Designing a minibinder against low calcium response locus protein H

The target is low calcium response locus protein H from Vibrionaceae, with the sequence: MTTEHATTDASQFDANDLFSFLEEGGTIKMLHDVSPDTIEHIYAVGYNFFQSGKTDQAAKVFQLLCMLDHYQARFFVGLGAARQEMGEYLEAIDAYSYAALVDINDPRPPFHSAECHLKLEQLTEAESGFYSAKEMSAGKSDYADLHKRADIMLEAVRNKRSN

The starting minibinder is: MRSREEIEAAFLAAAIAIVEELGIDEKLEEELRRNARRLLRRMGYENPDEVIEELAEAYREANR

Predicted complex (target, then binder):
Amino acid sequence: MTTEHATTDASQFDANDLFSFLEEGGTIKMLHDVSPDTIEHIYAVGYNFFQSGKTDQAAKVFQLLCMLDHYQARFFVGLGAARQEMGEYLEAIDAYSYAALVDINDPRPPFHSAECHLKLEQLTEAESGFYSAKEMSAGKSDYADLHKRADIMLEAVRNKRSN
Amino acid sequence: MRSREEIEAAFLAAAIAIVEELGIDEKLEEELRRNARRLLRRMGYENPDEVIEELAEAYREANR
């Protein structure tokens, strides 16, 4: 294998390669040695970047976290949130979609994915996501605010589609 | 279609690039580089550090 071939084939980071690799059961074994304390430190760094408006840097940190531990839905939610703030709606939807696969009971990924779909004027997909978020958050005190927001947004999208 | 090892190498290089750029954790960067060298040597590369830098630069270009 030549350096030129490796550079060409492996030099292009495809946004879907991460998700495809993880869906096929792939792991990066050499990253399994990272301590939980190190993971939490990195997460705090990403969170602080996001809260201070440095969303590009936050996205990089959350991307790193997803590679270090791809079974943590919160890292994919963080990546999606950072991408969404940057206006990268398609990329945010991809991250939220994976977050939903990791934690099927979390209403945040479908809600925020629907927000991204709405920004892209994809009303069918936005309605579906807001409906899912509303149903998944019903009766859960931790998500009472999200439930109310999902109900309002669902009604708004339905009214927009009917007119 | 990329092999599993090619995908792992690209992700390790991307992780190295992020950790280096943001200065997150020097011990983590060293461990990532050690693991990437081991992987690339197993794949048959004679100069793993050069391949790591090429892959890391490709990641930076794609994420500019």
């Amino acid at each position: 294998m030549t350096t030129e071939h490796a550079t060409t084939d492996a030099s292009q980071f495809d946004a879907n390669d991460l998700f495809s690799f993880l869906e096929e059961g792939g792991t990066i074994k050499m990253l399994h040695d990272v301590s939980p304390d190190t993971i939490e430190h990195i997460y705090a760094v990403g969170y602080n970047f996001f809260q201070s408006g440095k969303t590009d840097q936050a996205a990089k940190v959350f991307q790193l976290l997803c590679m270090l531990d791809h079974y943590q839905a919160r890292f994919f939610v963080g990546l999606g949130a950072a991408r969404q703030e940057m206006g990268e709606y398609l990329e945010a939807i991809d991250a939220y979609s994976y977050a939903a696969l990791v934690d099927i009971n979390d209403p945040r990924p479908p809600f925020h994915s629907a927000e991204c779909h709405l920004k892209l004027e994809q009303l069918t997909e936005a309605e579906s996501g807001f409906y899912s978020a509303k149903e998944m958050s019903a009766g859960k005190s931790d998500y009472a605010d999200l439930h109310k927001r999902a109900d309002i947004m669902l009604e708004a999208v339905r009214n927009k589609r009917s007119n | 279609m990329r092999s599993r090892e090619e995908i792992e190498a690209a992700f390790l290089a991307a992780a190295i690039a992020i950790v280096e750029e943001l200065g997150i954790d020097e011990k983590l960067e060293e461990e990532l580089r050690r693991n990437a060298r081991r992987l690339l040597r197993r794949m048959g590369y004679e100069n793993p550090d050069e391949v790591i830098e090429e892959l890391a630069e490709a990641y930076r270009e794609a994420n500019r």

Every structure here is computed, and every change in binding reflects how a structure prediction model rates the variant's interface, not a measurement.

What happens when the starting binder takes the mutations I7Y, L22S and E31K together?

Result: The candidate is a poorer predicted binder, and the starting design remains the incumbent. In the binder's first helix, Ile7 rests against the target's Phe21 and Leu22 against the target's Gln57. Glu31, in the second helix, lies near the like charge of the target's Asp33. The candidate cannot be placed reliably, so its new contacts are unknown and no single mutation can be blamed.

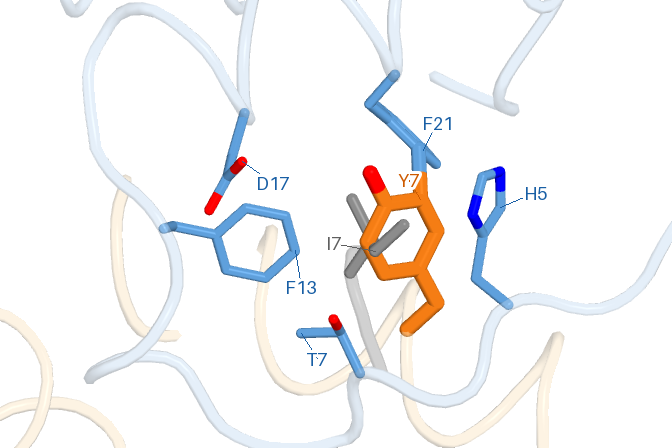
The I7Y site with target residues Asp17 and Phe21, showing the old side chain in gray, the new one in orange and the target's residues in blue. Throughout, dashed lines are the polar contacts of just the one model drawn; the description keeps to bonds found in a majority of the models.

How does the first helix respond to a pair of leucines, F11L and A15L?

Result: The candidate ranks far worse. The binder's Phe11 sits among the target's Phe13, Asp17, Leu18, Phe21, Ile28 and Met67, while Ala15 only grazes the target's Leu64 and Met67. Leucine may fill the first site less well than a flat ring, or fit awkwardly in the second. With no dependable model of the complex, both explanations stay open.

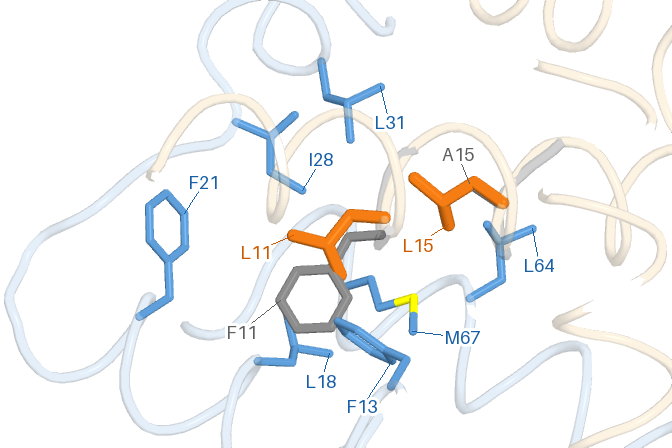
F11L and A15L, with the target's Phe13, Leu18, Phe21, Leu64 and Met67.

What does a positive charge do at binder position 7, with I7R alone?

Result: This is a better predicted binder, and it becomes the incumbent. Isoleucine offers only contact with the target's Phe21. Arginine keeps that contact and adds salt bridges to the target's Asp17 and Glu24, although the binder's Phe11 loses touch with the target's Met67. A long hydrocarbon stem with a charged tip appears well suited to an aromatic ring flanked by acids.

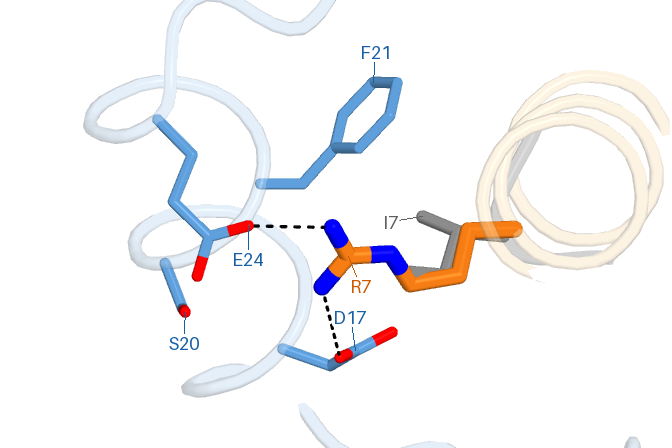
I7R beside the target's Asp17, Ser20, Phe21 and Glu24.

Suppose two of the incumbent's arginines become methionines, through R2M and R7M. What follows?

Result: Expect a weaker binder, so both arginines stay. Position 2, in the binder's opening loop, makes no lasting contact with either side chain. Met7 still lies against the target's Phe21, but the salt bridges to Asp17 and Glu24 are gone. Their loss is the likeliest cause, suggesting that position 7 needs charge as well as length.

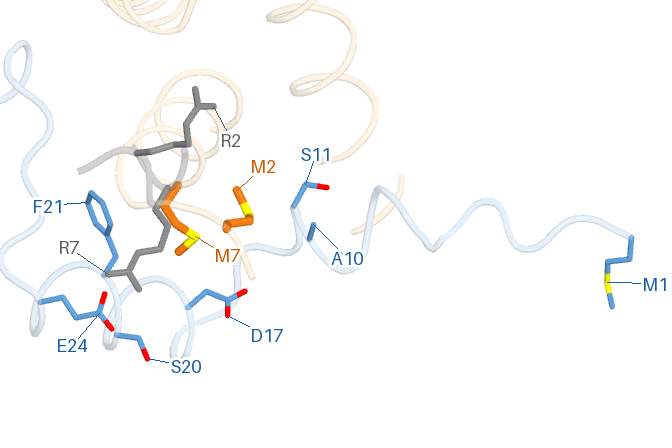
R7M and R2M, with target residues including Asp17, Phe21 and Glu24.

Where do R2Y, L22F and Y45A leave the design?

Result: It ranks worse than the incumbent. Where Arg2 has no regular partner, Tyr2 meets the target's Phe13, Asp17 and Leu18 and hydrogen bonds to the backbone of Asp14. Phe22 keeps the target's Gln57 and adds Phe49. At binder loop position 45, a faint touch on the target's His5 and Ala6 gives way to contact with Thr8. However, the binder shifts, and its Ala58 leaves the target's Ala10. The new contacts may come at the expense of the overall fit.

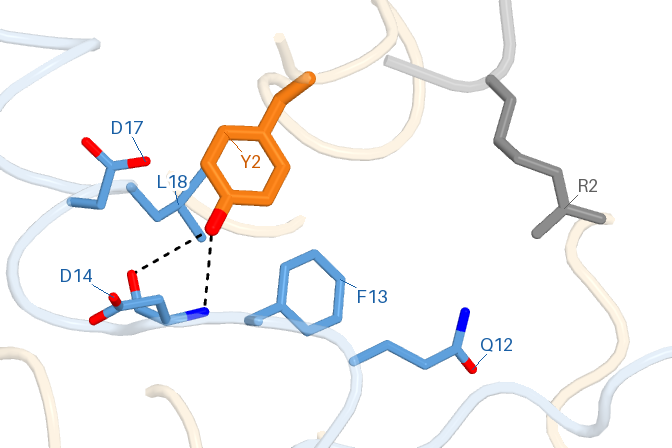
R2Y near the target's Phe13, Asp14, Asp17 and Leu18, with the old binder laid onto the new pose.

How does the incumbent fare with L12R, E21L and E50K?

Result: Predicted binding is far poorer, and the complex has no trustworthy arrangement. In the incumbent, Leu12 nestles against the target's Ile28, Met30 and Leu31, Glu21 forms a salt bridge with the target's Lys60, and Glu50 in the third helix has no steady partner. Putting a charge into that greasy patch is a plausible cause, though the other mutations may contribute.

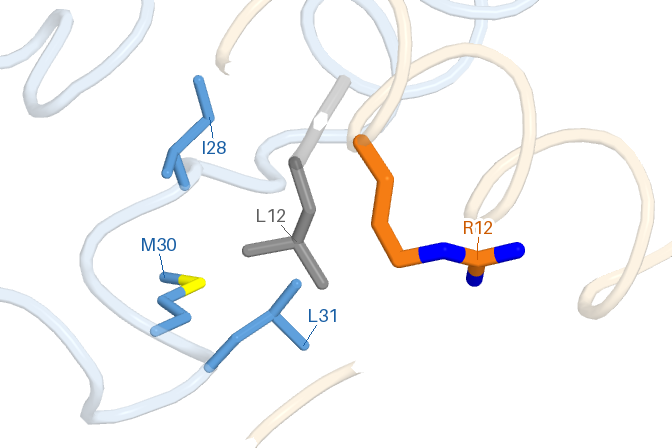
L12R with the target's Ile28, Met30 and Leu31.

What about swapping an acid for a neutral amide early in the first helix, with E6N?

Result: The candidate is expected to be a weaker binder and is set aside. Neither Glu6 nor Asn6 holds a contact with the target, and the binder's Phe11 even regains the target's Met67. The contacts do not explain this outcome. Asparagine favors helices less than glutamate does, which might matter here.

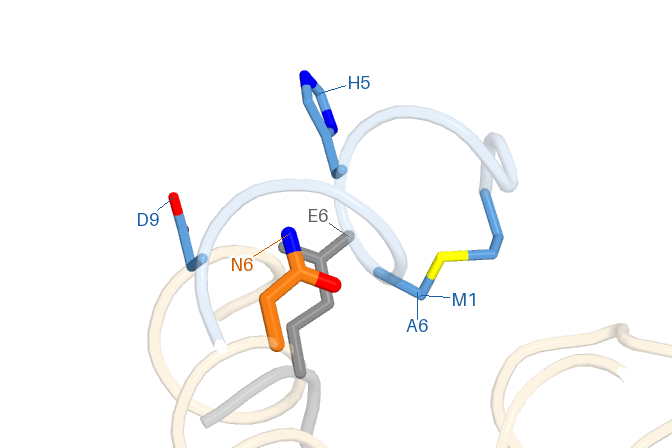
E6N with the target's Met1, His5, Ala6 and Asp9.

Now take three polar residues and make them hydrophobic, one in each helix: E8I, N35L and E54L. What is the outcome?

Result: The candidate ranks far worse. Glu8 lies against the target's Phe21, whereas Ile8 meets its Phe19 and Leu22. Asn35 touches the target's Met30 and hydrogen bonds to its backbone, whereas Leu35 meets the target's Leu18. Leu54 loses the hydrogen bond that Glu54 makes to the target's Thr7. The binder now docks differently, perhaps because greasy side chains are less selective about their partners than the polar groups they replace.

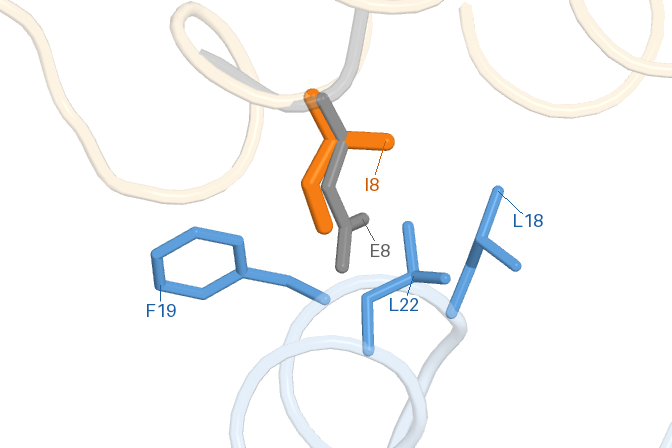
E8I with the target's Leu18, Phe19 and Leu22, the old binder laid onto the new pose.

How do E8A, A15M and E21D, all in the first helix, compare with the incumbent?

Result: Together they give a better predicted binder, and all three are carried forward. Ala15 hardly reaches the target's Leu64 and Met67, while Met15 settles against both and against Leu68. Ala8 retains only a light touch on the target's Phe21, and the shorter Asp21 gives up the salt bridge to the target's Lys60.

Elsewhere, the binder's Arg4 gains a hydrogen bond to the backbone of the target's Glu24, Phe11 recovers the target's Met67, and Leu22 lets go of the target's Gln57. Flexible methionine filling a hydrophobic hollow is an attractive explanation, but its effect is not isolated.

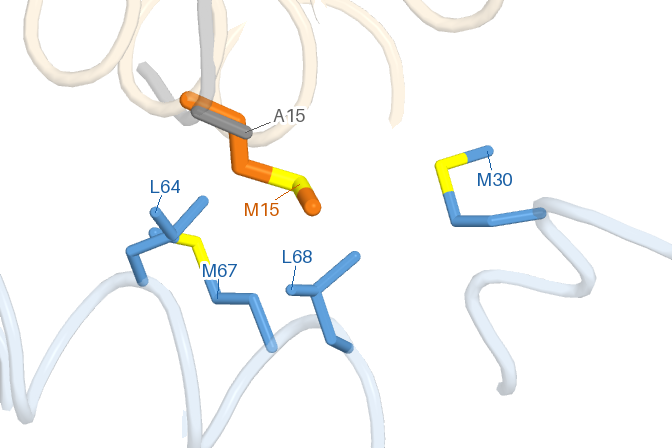
A15M with the target's Met30, Leu64, Met67 and Leu68.

What comes of the larger side chains in A8L and E54Y?

Result: The ranking is essentially unchanged, and the incumbent stays. Leu8 sits against the target's Phe21 and Ile28, where Ala8 just brushes Phe21. Tyr54 skims the target's Ala6, much as Glu54 skims Thr7. Extra hydrophobic contact at position 8 brings no net predicted gain in this pairing.

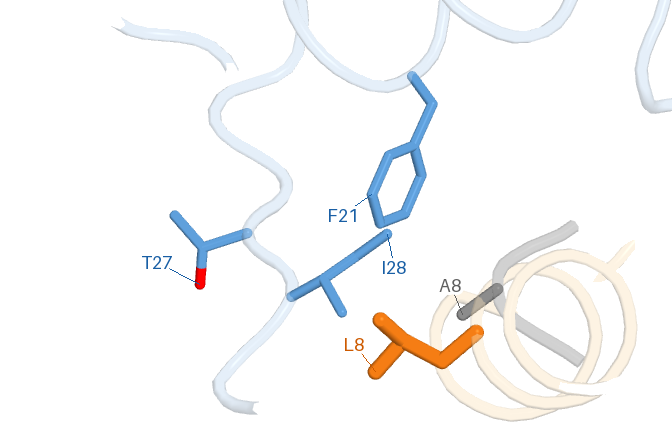
A8L with the target's Phe21, Thr27 and Ile28.

What if the binder takes G44L in a loop and L55I in the third helix?

Result: It becomes a far poorer predicted binder, with no reliable placement on the target. In the incumbent, Gly44 has no stable target contact and Leu55 touches the target's Ala10. Glycine permits turns that leucine resists, and isoleucine branches close to the backbone, so either mutation could disturb the binder's own shape.

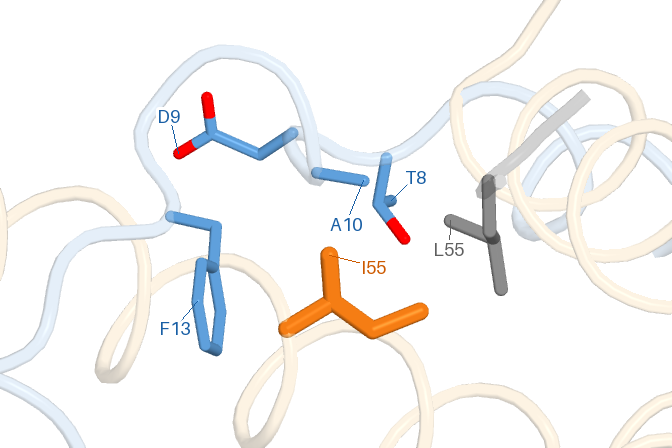
L55I with the target's Thr8, Asp9, Ala10 and Phe13, the variant laid onto the earlier design's pose.

How does the design respond to R2I and E54R?

Result: A much weaker binder is expected. In this incumbent, Arg2 touches the target's Asp9 and forms a salt bridge with Asp17, whereas Ile2 only brushes the target's Asp9 and Gln12. Position 54 stays marginal with either residue. The binder's Arg4 also loses its hydrogen bond to the target's Glu24, and Leu12 trades the target's Ile28 for Leu31. Binder Leu22 and Leu28 gain the target's Gln57 and Val34, respectively, but apparently cannot offset the lost polar links.

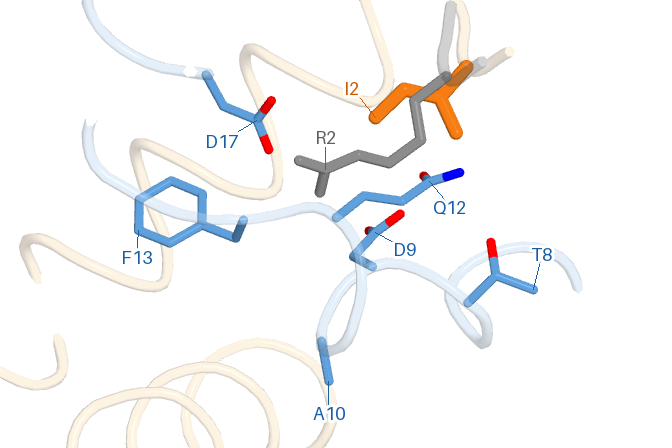
R2I with the target's Asp9, Gln12, Phe13 and Asp17.

Consider neighboring positions in the first helix. What do A10M and F11H do?

Result: The candidate ranks better and takes over as incumbent. Met10 lies against the target's Gln12 and Phe13, where alanine scarcely reaches Phe13. His11 no longer touches Phe13, but keeps phenylalanine's contacts with the target's Asp17, Leu18, Phe21 and Met67, and adds a hydrogen bond to Asp17. The two seem to share the work, with methionine covering Phe13 and a polar ring serving a site that is partly greasy and partly acidic.

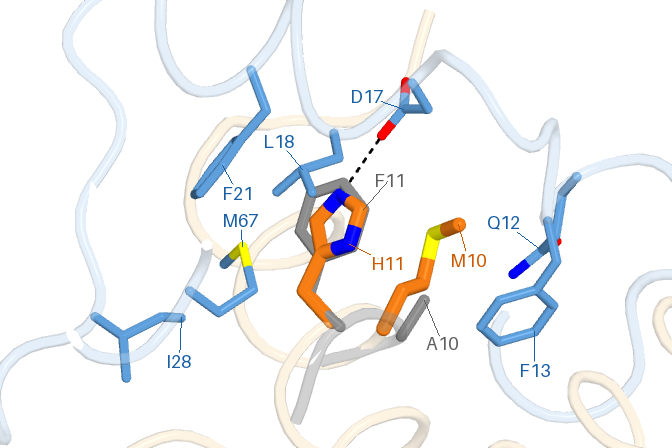
F11H and A10M with the target's Gln12, Phe13, Asp17, Leu18, Phe21 and Met67.

What happens if phenylalanine returns through H11F, accompanied by R2L?

Result: The ranking is far worse, so His11 and Arg2 remain. Phe11 keeps the target's Leu18, Phe21 and Met67 but loses Asp17, hydrogen bond included. Position 2 makes only glancing contact before and after. This points to the histidine's bond with Asp17 as important, although R2L could share responsibility.

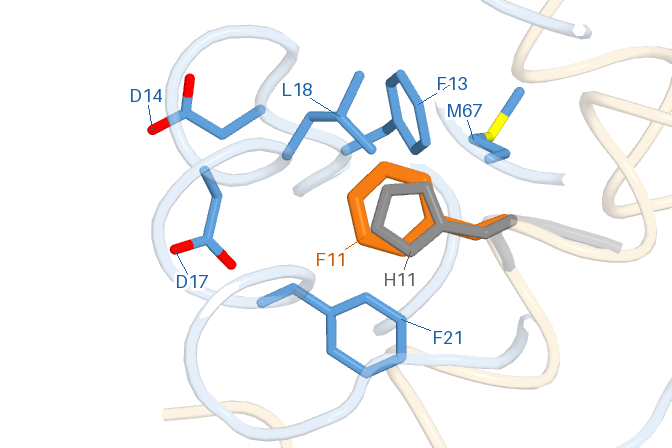
H11F with the target's Asp17, Leu18, Phe21 and Met67.

How does E31K fare when paired with I24L?

Result: This candidate is expected to be a stronger binder, and both mutations are kept. Glu31 and Lys31 each touch the target's Asp33, but lysine also hydrogen bonds to its backbone and removes a pairing of like charges. In the loop after the binder's first helix, Ile24 contacts the target's Ile42, while Leu24 only skirts Ile42, Val45, Val61 and Leu64. Lysine offers the clearer explanation, though it is never tested alone and also appeared in the poorer candidate with I7Y and L22S.

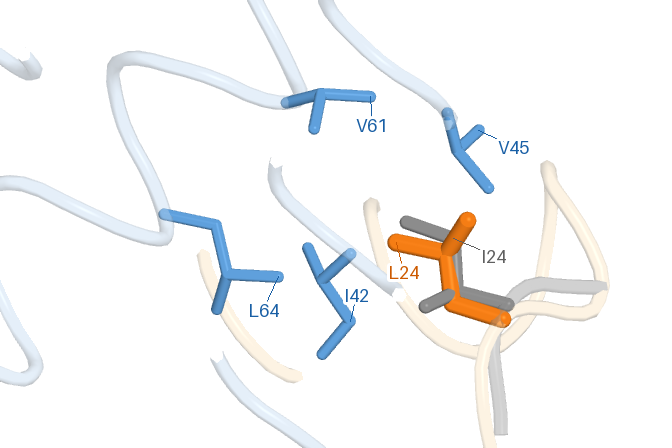
I24L with the target's Ile42, Val45, Val61 and Leu64.

What do R2T and, at the binder's other end, A62F and R64M bring?

Result: They yield a far poorer predicted binder. Thr2 loses Arg2's contact with the target's Gln12. Ala62 touches the target's Ala10, but the bulkier Phe62 meets Phe13 instead. Met64 grazes the target's Lys60, where Arg64 has no steady partner. Meanwhile, the binder's Ala58 loses the target's Phe13, and Arg7 loses a hydrogen bond to the target's Ser20. The new ring may displace existing contacts, though any of these mutations could contribute.

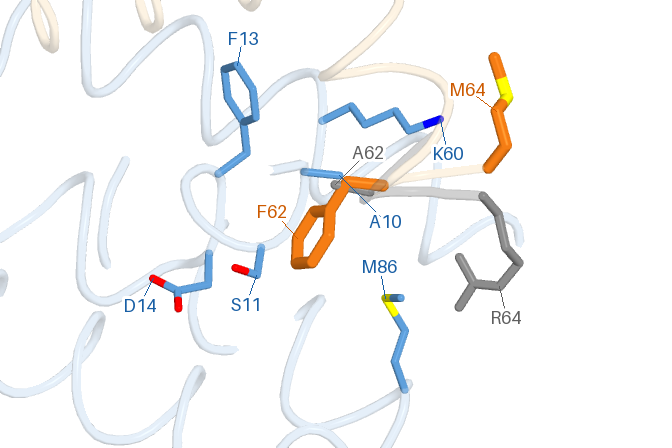
A62F and R64M, with target residues including Ala10, Phe13 and Lys60.

The best design overall carries I7R, E8A, A10M, F11H, A15M, E21D, I24L and E31K. It ranks far better than the start, and its interface is predicted with confidence. Its sequence is: MRSREERAAMHLAAMIAIVEDLGLDEKLEEKLRRNARRLLRRMGYENPDEVIEELAEAYREANR

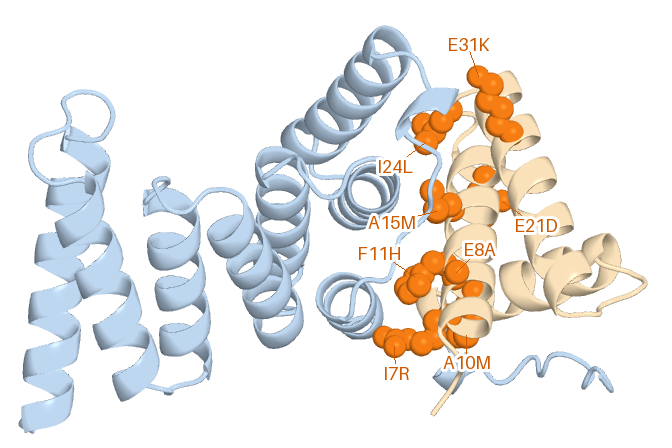
The whole final complex, with the target in pale blue, the binder in pale orange and the side chains that differ from the start as orange spheres.

What, then, does this target want? The predictions favor a first helix that combines hydrophobic contact with well-placed polar groups. The clearest case is arginine at binder position 7, lying across the target's Phe21 and bridging Asp17 and Glu24. At position 11 they favor histidine, which hydrogen bonds to Asp17 while touching the target's Leu18, Phe21 and Met67.

Around these, the favored design has hydrophobic side chains: Met10 against the target's Phe13, Leu12 against Ile28, Met15 against Ile28, Leu64, Met67 and Leu68, and Ile18 and Val19 against Leu64. The binder's Lys31 meets the target's Asp33, its Asn35 meets Met30, and its small Ala58 and Ala62 sit against the target's N-terminal stretch. Much of this support comes from combined mutations or from residues never varied.

The predictions argue against removing the polar groups at binder positions 7 and 11 or putting asparagine at 6. More tentatively, they disfavor a charge at 12, a large ring at 62, and changes to Gly44 or Leu55. Every candidate that replaces Arg2 ranks worse, though each carries other mutations too. Added hydrophobic bulk is not favored for its own sake, especially when it comes with a move away from the established binding position.